# Mutating a minibinder against a TetR family protein

The surface this binder covers is a stretch of helix rich in aromatic and other nonpolar side chains, with arginines toward either end and a loop of mixed charge alongside. It belongs to a TetR family transcriptional regulator C-terminal domain-containing protein from Pseudonocardia.

Target sequence: MRSWEFFEQEPYPLRLDSLESLERWRDVVVRRVRERYDDRVGEGTAAGESVGRTDPERSSLPDVSLRTWYFCLMAGLSRMRERGELRPEADPAALATGIIAAVEGGYLLARAARSVRPMELAFDMALEHVRYFAEPLA

The starting minibinder, 82 residues long: MEKRELEELFKEILRELMEKIRRIRKNNPDNPERVERKTKKQMKQVIEAFADYSGLDPEAFEYMIELIEKDNFAELEEFLRQ

A model of the two together, with the target as the first chain:
């Protein structure tokens, strides 16, 4: 299962165009990674049993979900900058790329470690980059 | 330049998703509709994000959604060339 499938699931926010929406999205992703790969969460549930699922390489068009994810983040971050939530020098492409890299790397590492911690660290670091541009200049 | 880049990416993504639907139909001739629904949802999400960013006219937004629901991809492609 590819990590950007979390973005495609119905409970995900459709618009990633504010700090609040990005933080809600982070919480959803972290929660689902915790439920799926964190050994400590499965104390009453067989959360680890979902691990033997289907091959995540099912897409017939390479990068379509990744490019869709990038586009939605780009559009949302650009909108945030246009309305003044981010400073004018914010680079939506760099921020979007950083978020995607953090989610992909966090998913990979969380699965390997059987712990949500790598996803938390990676996603939080990417969101700190966004928050840096949300702070007004003195 | 950024607005132009986003507009081109929007069009590229929609073209790729339309092509993906053609492949799904080829690979699932009996009943492709369930599998196509996920891809059509992605198309609608992309259109929604673009409309929010660009301030797209609500009538143009609804027109594109209608074309997707009616499988009128030739007309959608023509509309995107404008």
């Amino acid at each position: 299962m590819r990590s950007w499938e979390f973005f495609e699931q119905e409970p995900y926010p459709l618009r990633l165009d504010s700090l609040e929406s990005l933080e809600r999205w982070r919480d959803v992703v972290v929660r689902r990674v915790r439920e799926r790969y964190d050994d400590r969460v499965g104390e009453g549930t067989a959360a680890g049993e979902s691990v033997g699922r289907t091959d995540p390489e099912r897409s017939s068009l390479p990068d379509v979900s990744l490019r869709t994810w990038y586009f939605c983040l780009m559009a949302g971050l650009s909108r945030m900058r246009e309305r003044g939530e981010l400073r004018p020098e914010a680079d939506p492409a760099a921020l979007a790329t950083g978020i995607i890299a953090a989610v992909e790397g966090g998913y990979l590492l969380a699965r390997a470690a059987r712990s949500v911690r790598p996803m938390e660290l990676a996603f939080d670091m990417a969101l700190e980059h966004v928050r840096y541009f949300a702070e007004p200049l003195a | 330049m950024e607005k132009r880049e986003l507009e081109e990416l929007f069009k590229e993504i929609l073209r790729e998703l339309m092509e993906k639907i053609r492949r799904i139909r080829k690979n699932n001739p009996d009943n492709p509709e369930r599998v196509e629904r996920k891809t059509k949802k992605q198309m609608k999400q992309v259109i929604e994000a673009f409309a929010d960013y660009s301030g797209l006219d609500p009538e143009a937004f609804e027109y594109m959604i209608e074309l997707i629901e009616k499988d009128n991809f030739a007309e959608l492609e023509e509309f995107l060339r404008q």

The binder's first two helices gather around target Phe71, with salt bridges to target Glu8, Arg15, Arg67 and Arg81 at the rim. Each candidate adds mutations to the baseline, the best design so far. All structures and outcomes are computed rather than measured, so experiments could tell a different story.

## Candidate 1: V46A and F50Y

V46A and F50Y make the binder stickier toward the target in the prediction, and this becomes the baseline. Both helix 2 positions still touch target Phe71, though the smaller Ala46 lets go of target Thr68. The binder shifts, bringing its Met1 against target Met74 and its Leu6 against target Ala75, while its Glu2 loses two polar links. The new seating may explain the gain, but neither mutation can be credited alone.

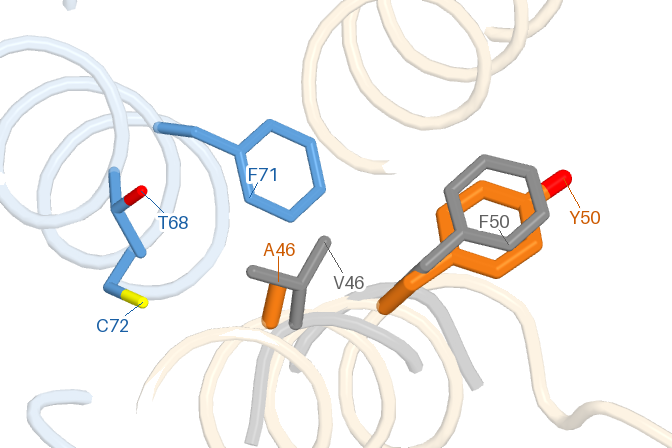
V46A and F50Y beside target Thr68, Phe71 and Cys72, with old side chains gray, new ones orange and target residues blue. In every panel, a dashed line is a polar contact in that particular model; some don't hold up in repeat predictions, and the text doesn't count them.

## Candidate 2: E16D, R34Y and E48Y

The model returns impaired binding for E16D, R34Y and E48Y, so the baseline stays. Binder Asp16 keeps the salt bridge to target Arg67, and position 34 has no lasting contact either way. On helix 2, Tyr48 trades a salt bridge with target Arg15 for a hydrogen bond, a loss that new packing against target Pro13 may not repay.

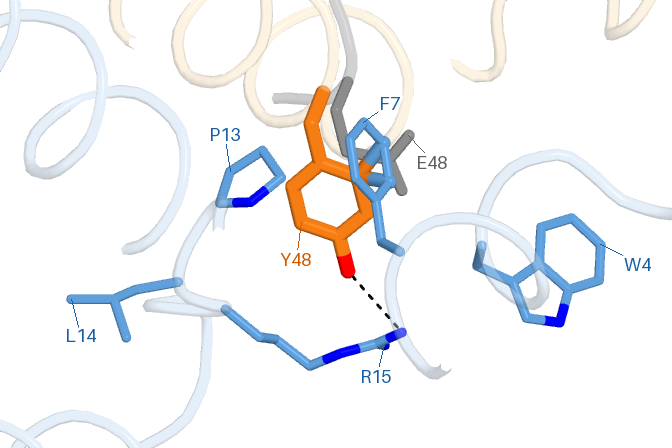
E48Y with target Pro13, Leu14 and Arg15.

## Candidate 3: E16Y and D52Q

E16Y and D52Q are expected to impair binding severely, and are dropped. In the baseline, binder Glu16 pairs with target Arg67 and binder Asp52 with target Arg15. Removing an acid from each helix plausibly loosens both, although the model cannot place this candidate reliably enough to show new contacts.

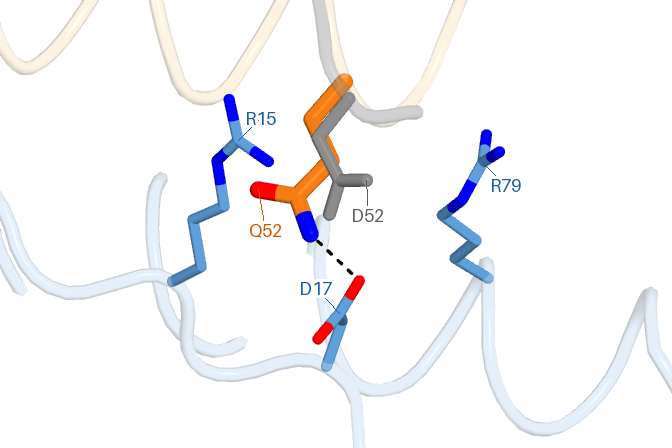
D52Q with target Arg15, Asp17 and Arg79.

## Candidate 4: Q42K and Q45M

Carrying Q42K and Q45M, the binder forms a predicted interaction that roughly matches the baseline's. On helix 2, Lys42 turns a hydrogen bond with target Glu8 into a salt bridge, and Met45 reaches target Tyr12 as well as Trp69 and Cys72. The contacts look favorable and do not explain the tie. Neither mutation is kept here.

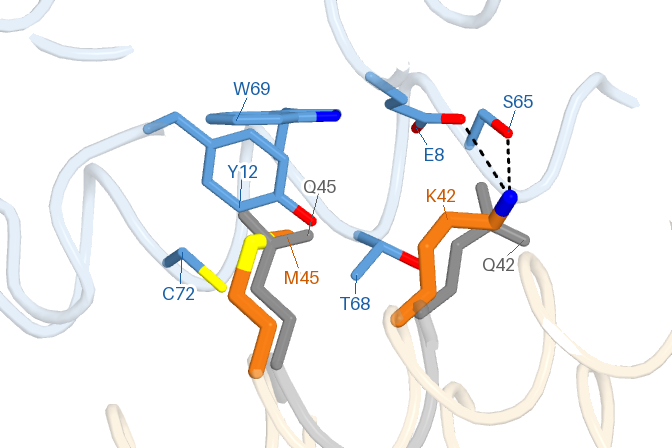
Q42K and Q45M among target Glu8, Tyr12, Ser65, Trp69 and Cys72.

## Candidate 5: E12I, I13V and E16I

With E12I, I13V and E16I, computed binding deteriorates sharply, and the baseline stands. Helix 1 loses both acids that pair with target Arg67, while its Ile13, which rests on target Arg67 and Thr68, is shortened. No dependable pose emerges, but leaving a charged arginine among greasy side chains is a likely cost.

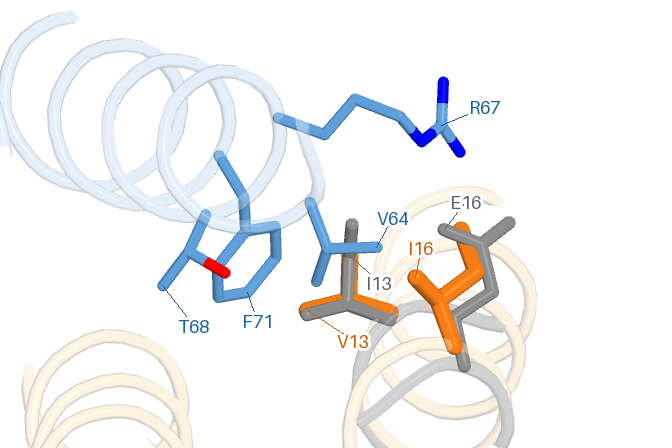
I13V and E16I laid onto the baseline's pose, near target Val64, Arg67, Thr68 and Phe71.

## Candidate 6: L6M and Q45M

Carrying L6M and Q45M, the design is predicted to be a stronger binder, and it becomes the baseline. Met6 on helix 1 inherits leucine's contacts with target Phe71, Met74 and Ala75, while Met45 on helix 2 stays against target Trp69 and Cys72. Binder Ile13 also moves from target Arg67 to Phe71. Flexible methionines may fit these nonpolar patches more closely, though their separate contributions are unknown.

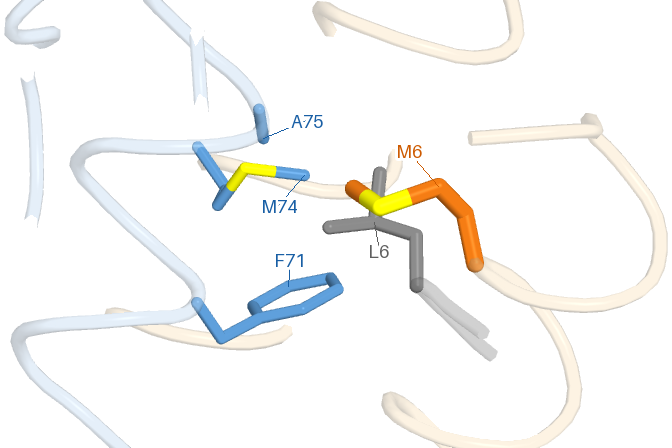
L6M with target Phe71, Met74 and Ala75.

## Candidate 7: R34E and F61K

R34E and F61K leave the modelled binder about as sticky as before, and are not adopted. Position 34 on helix 2 remains out of steady contact. Lys61 on helix 3 brings a positive charge near target Arg15, which could repel it, but the pair shows no clear penalty.

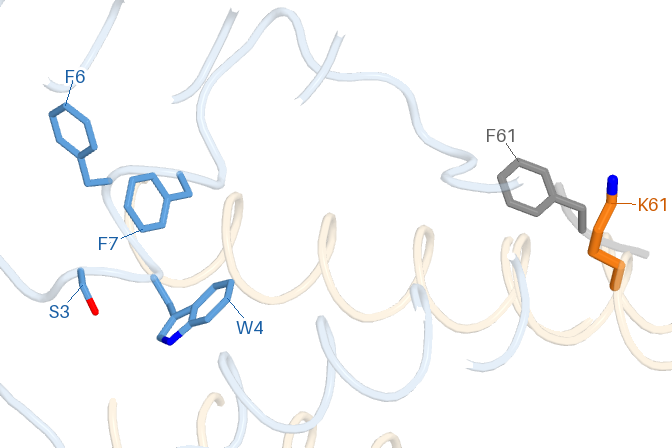
F61K with target Ser3, Trp4, Phe6 and Phe7.

## Candidate 8: K3M and I13Y

For K3M and I13Y, the model reports greatly impaired binding, so both are discarded. On helix 1, Lys3 only grazes target Glu82, whereas Ile13 sits against target Thr68 and Phe71. A tyrosine may be too bulky for that central spot, though without a trustworthy pose this remains an inference.

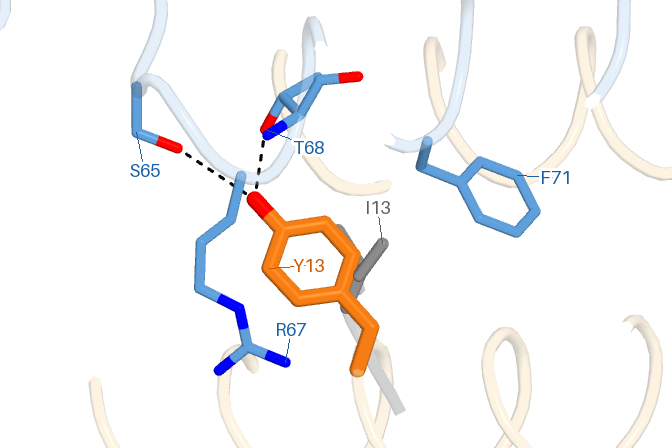
I13Y with target Ser65, Arg67, Thr68 and Phe71.

## Candidate 9: E16V and I65L

E16V and I65L are predicted to weaken binding, leaving the baseline in place. Position 65 on helix 3 has no stable contact before or after. Binder Val16 touches target Val64 but cannot form glutamate's salt bridge to target Arg67. That loss seems the likelier cause, even though binder Asp52 gains a bridge to target Arg79.

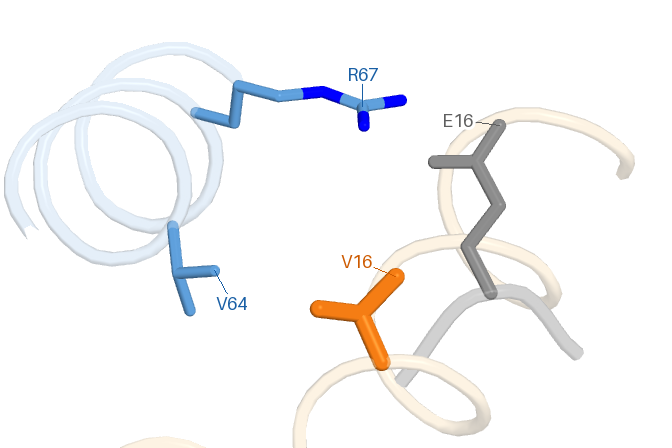
E16V with target Val64 and Arg67.

## Candidate 10: K44F, Y53Q and F61V

With K44F, Y53Q and F61V, the binder forms a weaker computed interaction than the baseline, and none is kept. Of these binder positions, only 53 engages the target. Its tyrosine lies against target Ala75 and Ser78, while glutamine instead hydrogen-bonds to target Glu82. A broad ring may be worth more here than a polar link that competes with water.

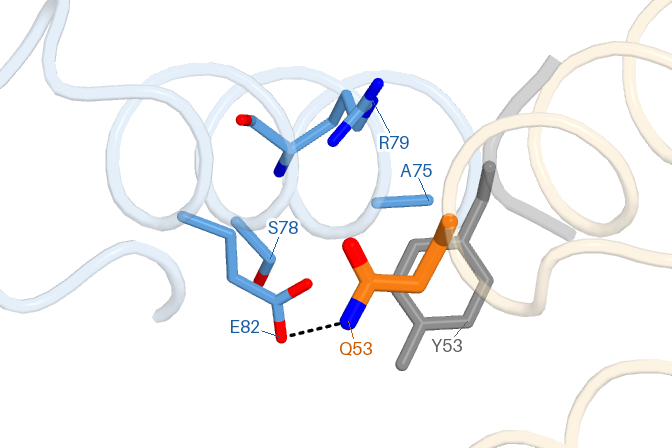
Y53Q with target Ala75, Ser78, Arg79 and Glu82.

## Candidate 11: L9M, K41G and Q42K

For L9M, K41G and Q42K, predicted binding improves, and all three enter the baseline. Met9 on helix 1 reaches target Tyr70 as well as Phe71. On helix 2, position 41 only brushes the target either way, but Lys42 replaces a loosely engaged glutamine, bridging to target Glu5 and Glu8 and hydrogen-bonding to target Ser65.

Binder Lys20 and Arg37 also pair with target Glu5 and Glu10, respectively, while binder Glu12 releases target Arg67. Better charge matching may drive the gain. Since Q42K is also part of the tie in candidate 4, any benefit may depend on its neighbors.

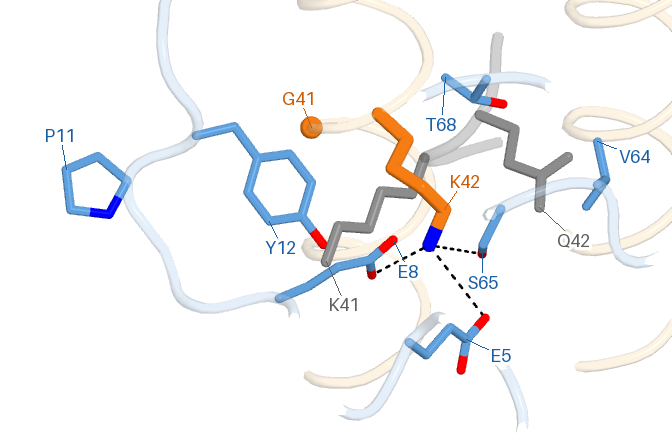
Q42K and K41G among target Glu5, Glu8, Pro11, Tyr12 and Ser65.

## Candidate 12: M9L and E48D

Carrying M9L and E48D, the design is expected to be a weaker binder, and is set aside. Binder Leu9 no longer reaches target Tyr70. Binder Asp48 keeps the salt bridge to target Arg15 but loses touch with target Leu14. Both side chains preserve their chemical character, which suggests that reach matters at one or both sites.

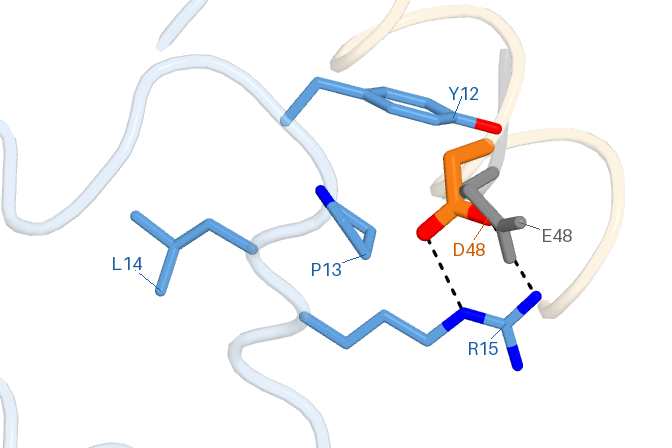
E48D with target Tyr12, Pro13, Leu14 and Arg15.

## Candidate 13: R15G, E48N and D52A

R15G, E48N and D52A render the binder less sticky in the model, so the baseline holds. The binder's own Arg15 has no steady partner on the target, though glycine could destabilize helix 1. On helix 2, Asn48 and Ala52 still touch target Arg15, but the salt bridges to it and to target Arg79 vanish. Neutral side chains appear to be poor substitutes beside these arginines.

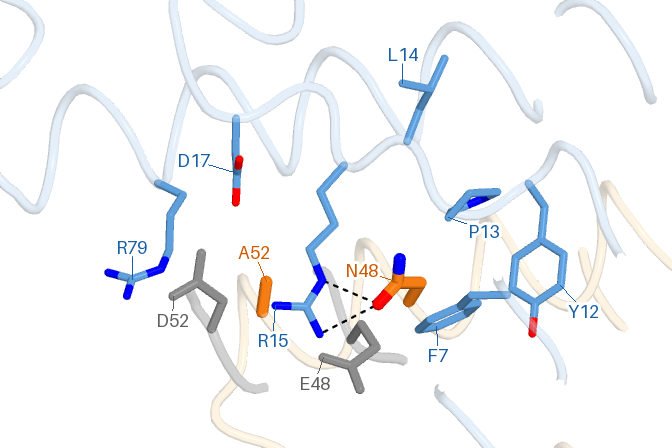
D52A and E48N with target Leu14, Arg15, Asp17 and Arg79.

## Candidate 14: K38V and D52Y

The prediction for K38V and D52Y is impaired binding, and neither goes forward. Binder Val38 touches target Glu8, but the backbone hydrogen bond to target Tyr12 is gone. Binder Tyr52 spreads onto target Asp17, Ala75 and Gly76 while giving up salt bridges to target Arg15 and Arg79. The extra packing apparently cannot cover these losses.

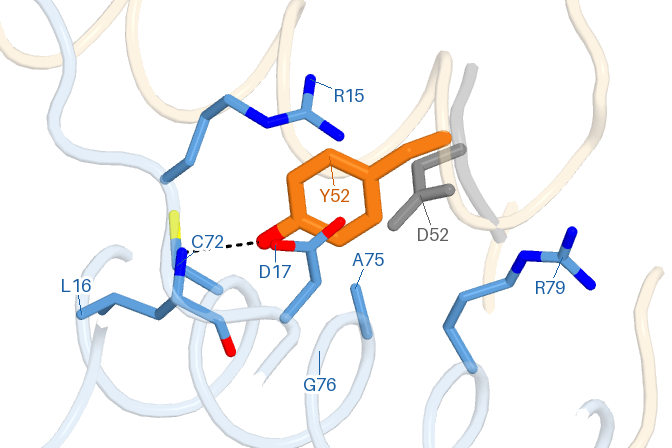
D52Y with target Arg15, Asp17, Ala75, Gly76 and Arg79.

## Candidate 15: E2P, K42G and E48R

E2P, K42G and E48R are expected to impair binding, and the baseline is retained. Binder Glu2 has little contact to lose. Binder Gly42, however, forfeits lysine's links to target Glu5, Glu8 and Ser65, and binder Arg48 faces target Arg15 with a like charge. The binder also shifts position. Either change in charge could contribute to the decline.

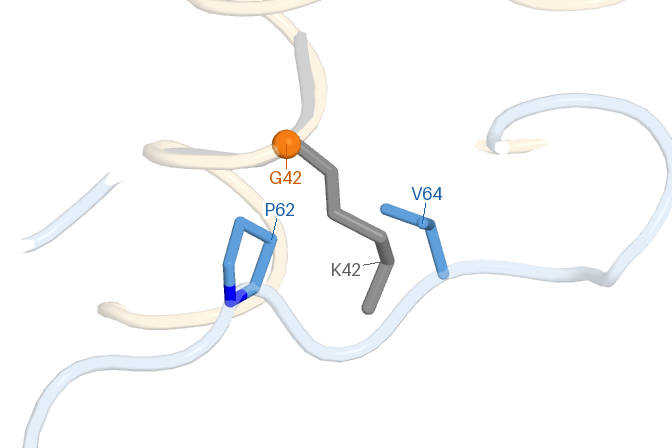
K42G near target Pro62 and Val64, with the old binder laid onto the new pose.

## Candidate 16: K20N, G41L and E48W

Carrying K20N, G41L and E48W, the binder forms a weaker modelled interaction, so these are dropped. Binder Leu41 and Trp48 both settle against target Tyr12, but salt bridges disappear between binder position 20 and target Glu5, and between binder position 48 and target Arg15. Added bulk along this loop seems not to replace charge pairing.

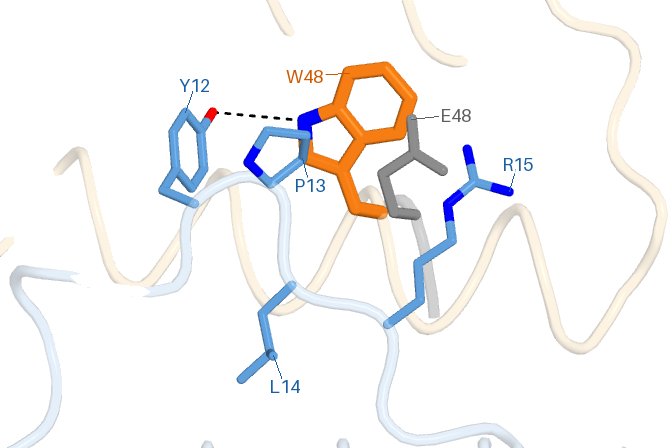
E48W with target Tyr12, Pro13, Leu14 and Arg15.

## Candidate 17: E16P and K20R

With E16P and K20R, predicted binding falls far below the baseline, and neither is kept. Binder Pro16 loses the salt bridge to target Arg67 and, lacking a backbone amide hydrogen, may distort helix 1. Binder Arg20 stays positive but lies against target Leu61 instead of pairing with target Glu5.

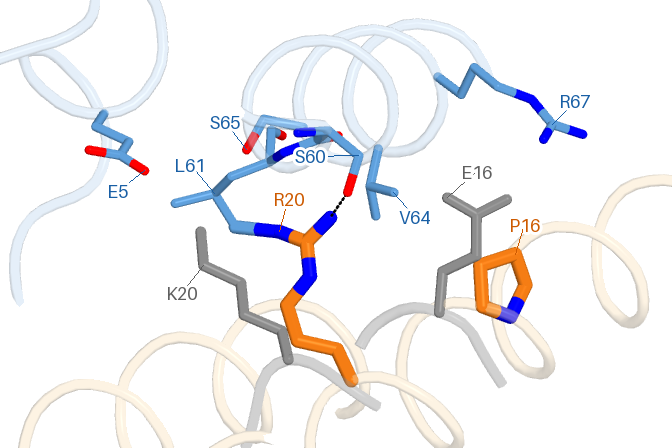
K20R and E16P with target Glu5, Leu61, Val64 and Arg67.

## The final design

Candidate 11 is the best overall, with far better predicted binding than the start and a confidently modelled interface. It carries L6M, L9M, K41G, Q42K, Q45M, V46A and F50Y.

Final sequence: MEKREMEEMFKEILRELMEKIRRIRKNNPDNPERVERKTKGKMKMAIEAYADYSGLDPEAFEYMIELIEKDNFAELEEFLRQ

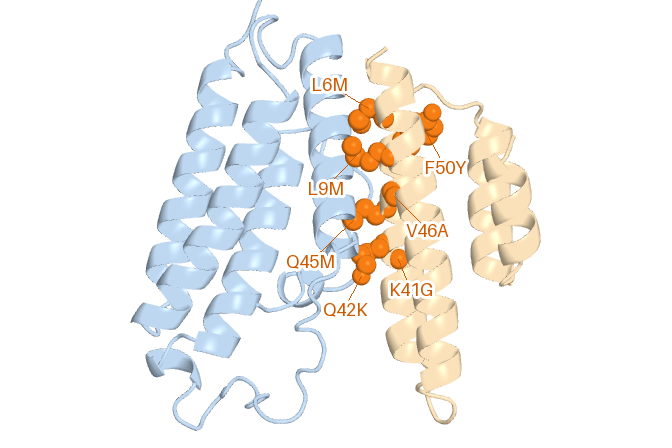
The whole final complex, with the target pale blue, the binder pale orange and side chains that differ from the start as orange spheres.

## What this target wants from a binder

The predictions favor a nonpolar center. Binder Met6, Met9, Phe10, Ile13 and Tyr50 surround target Phe71, binder Met45 lies on target Tyr12, Trp69 and Cys72, and the ring of binder Tyr53 covers target Ala75 and Ser78.

Around that center, they favor complementary charges. The binder's acids Glu16, Glu48 and Asp52 meet target Arg67, Arg15 and Arg79, while its basic Lys20, Arg37 and Lys42 meet the target's Glu5, Glu8 and Glu10.

Because the mutations come in groups, warnings about single positions are inferences. Still, the predictions argue against removing those charges for extra packing, shortening the glutamates at binder positions 16 and 48, putting a bulky ring at 13, replacing the ring at 53 with glutamine, or placing proline in the middle of helix 1.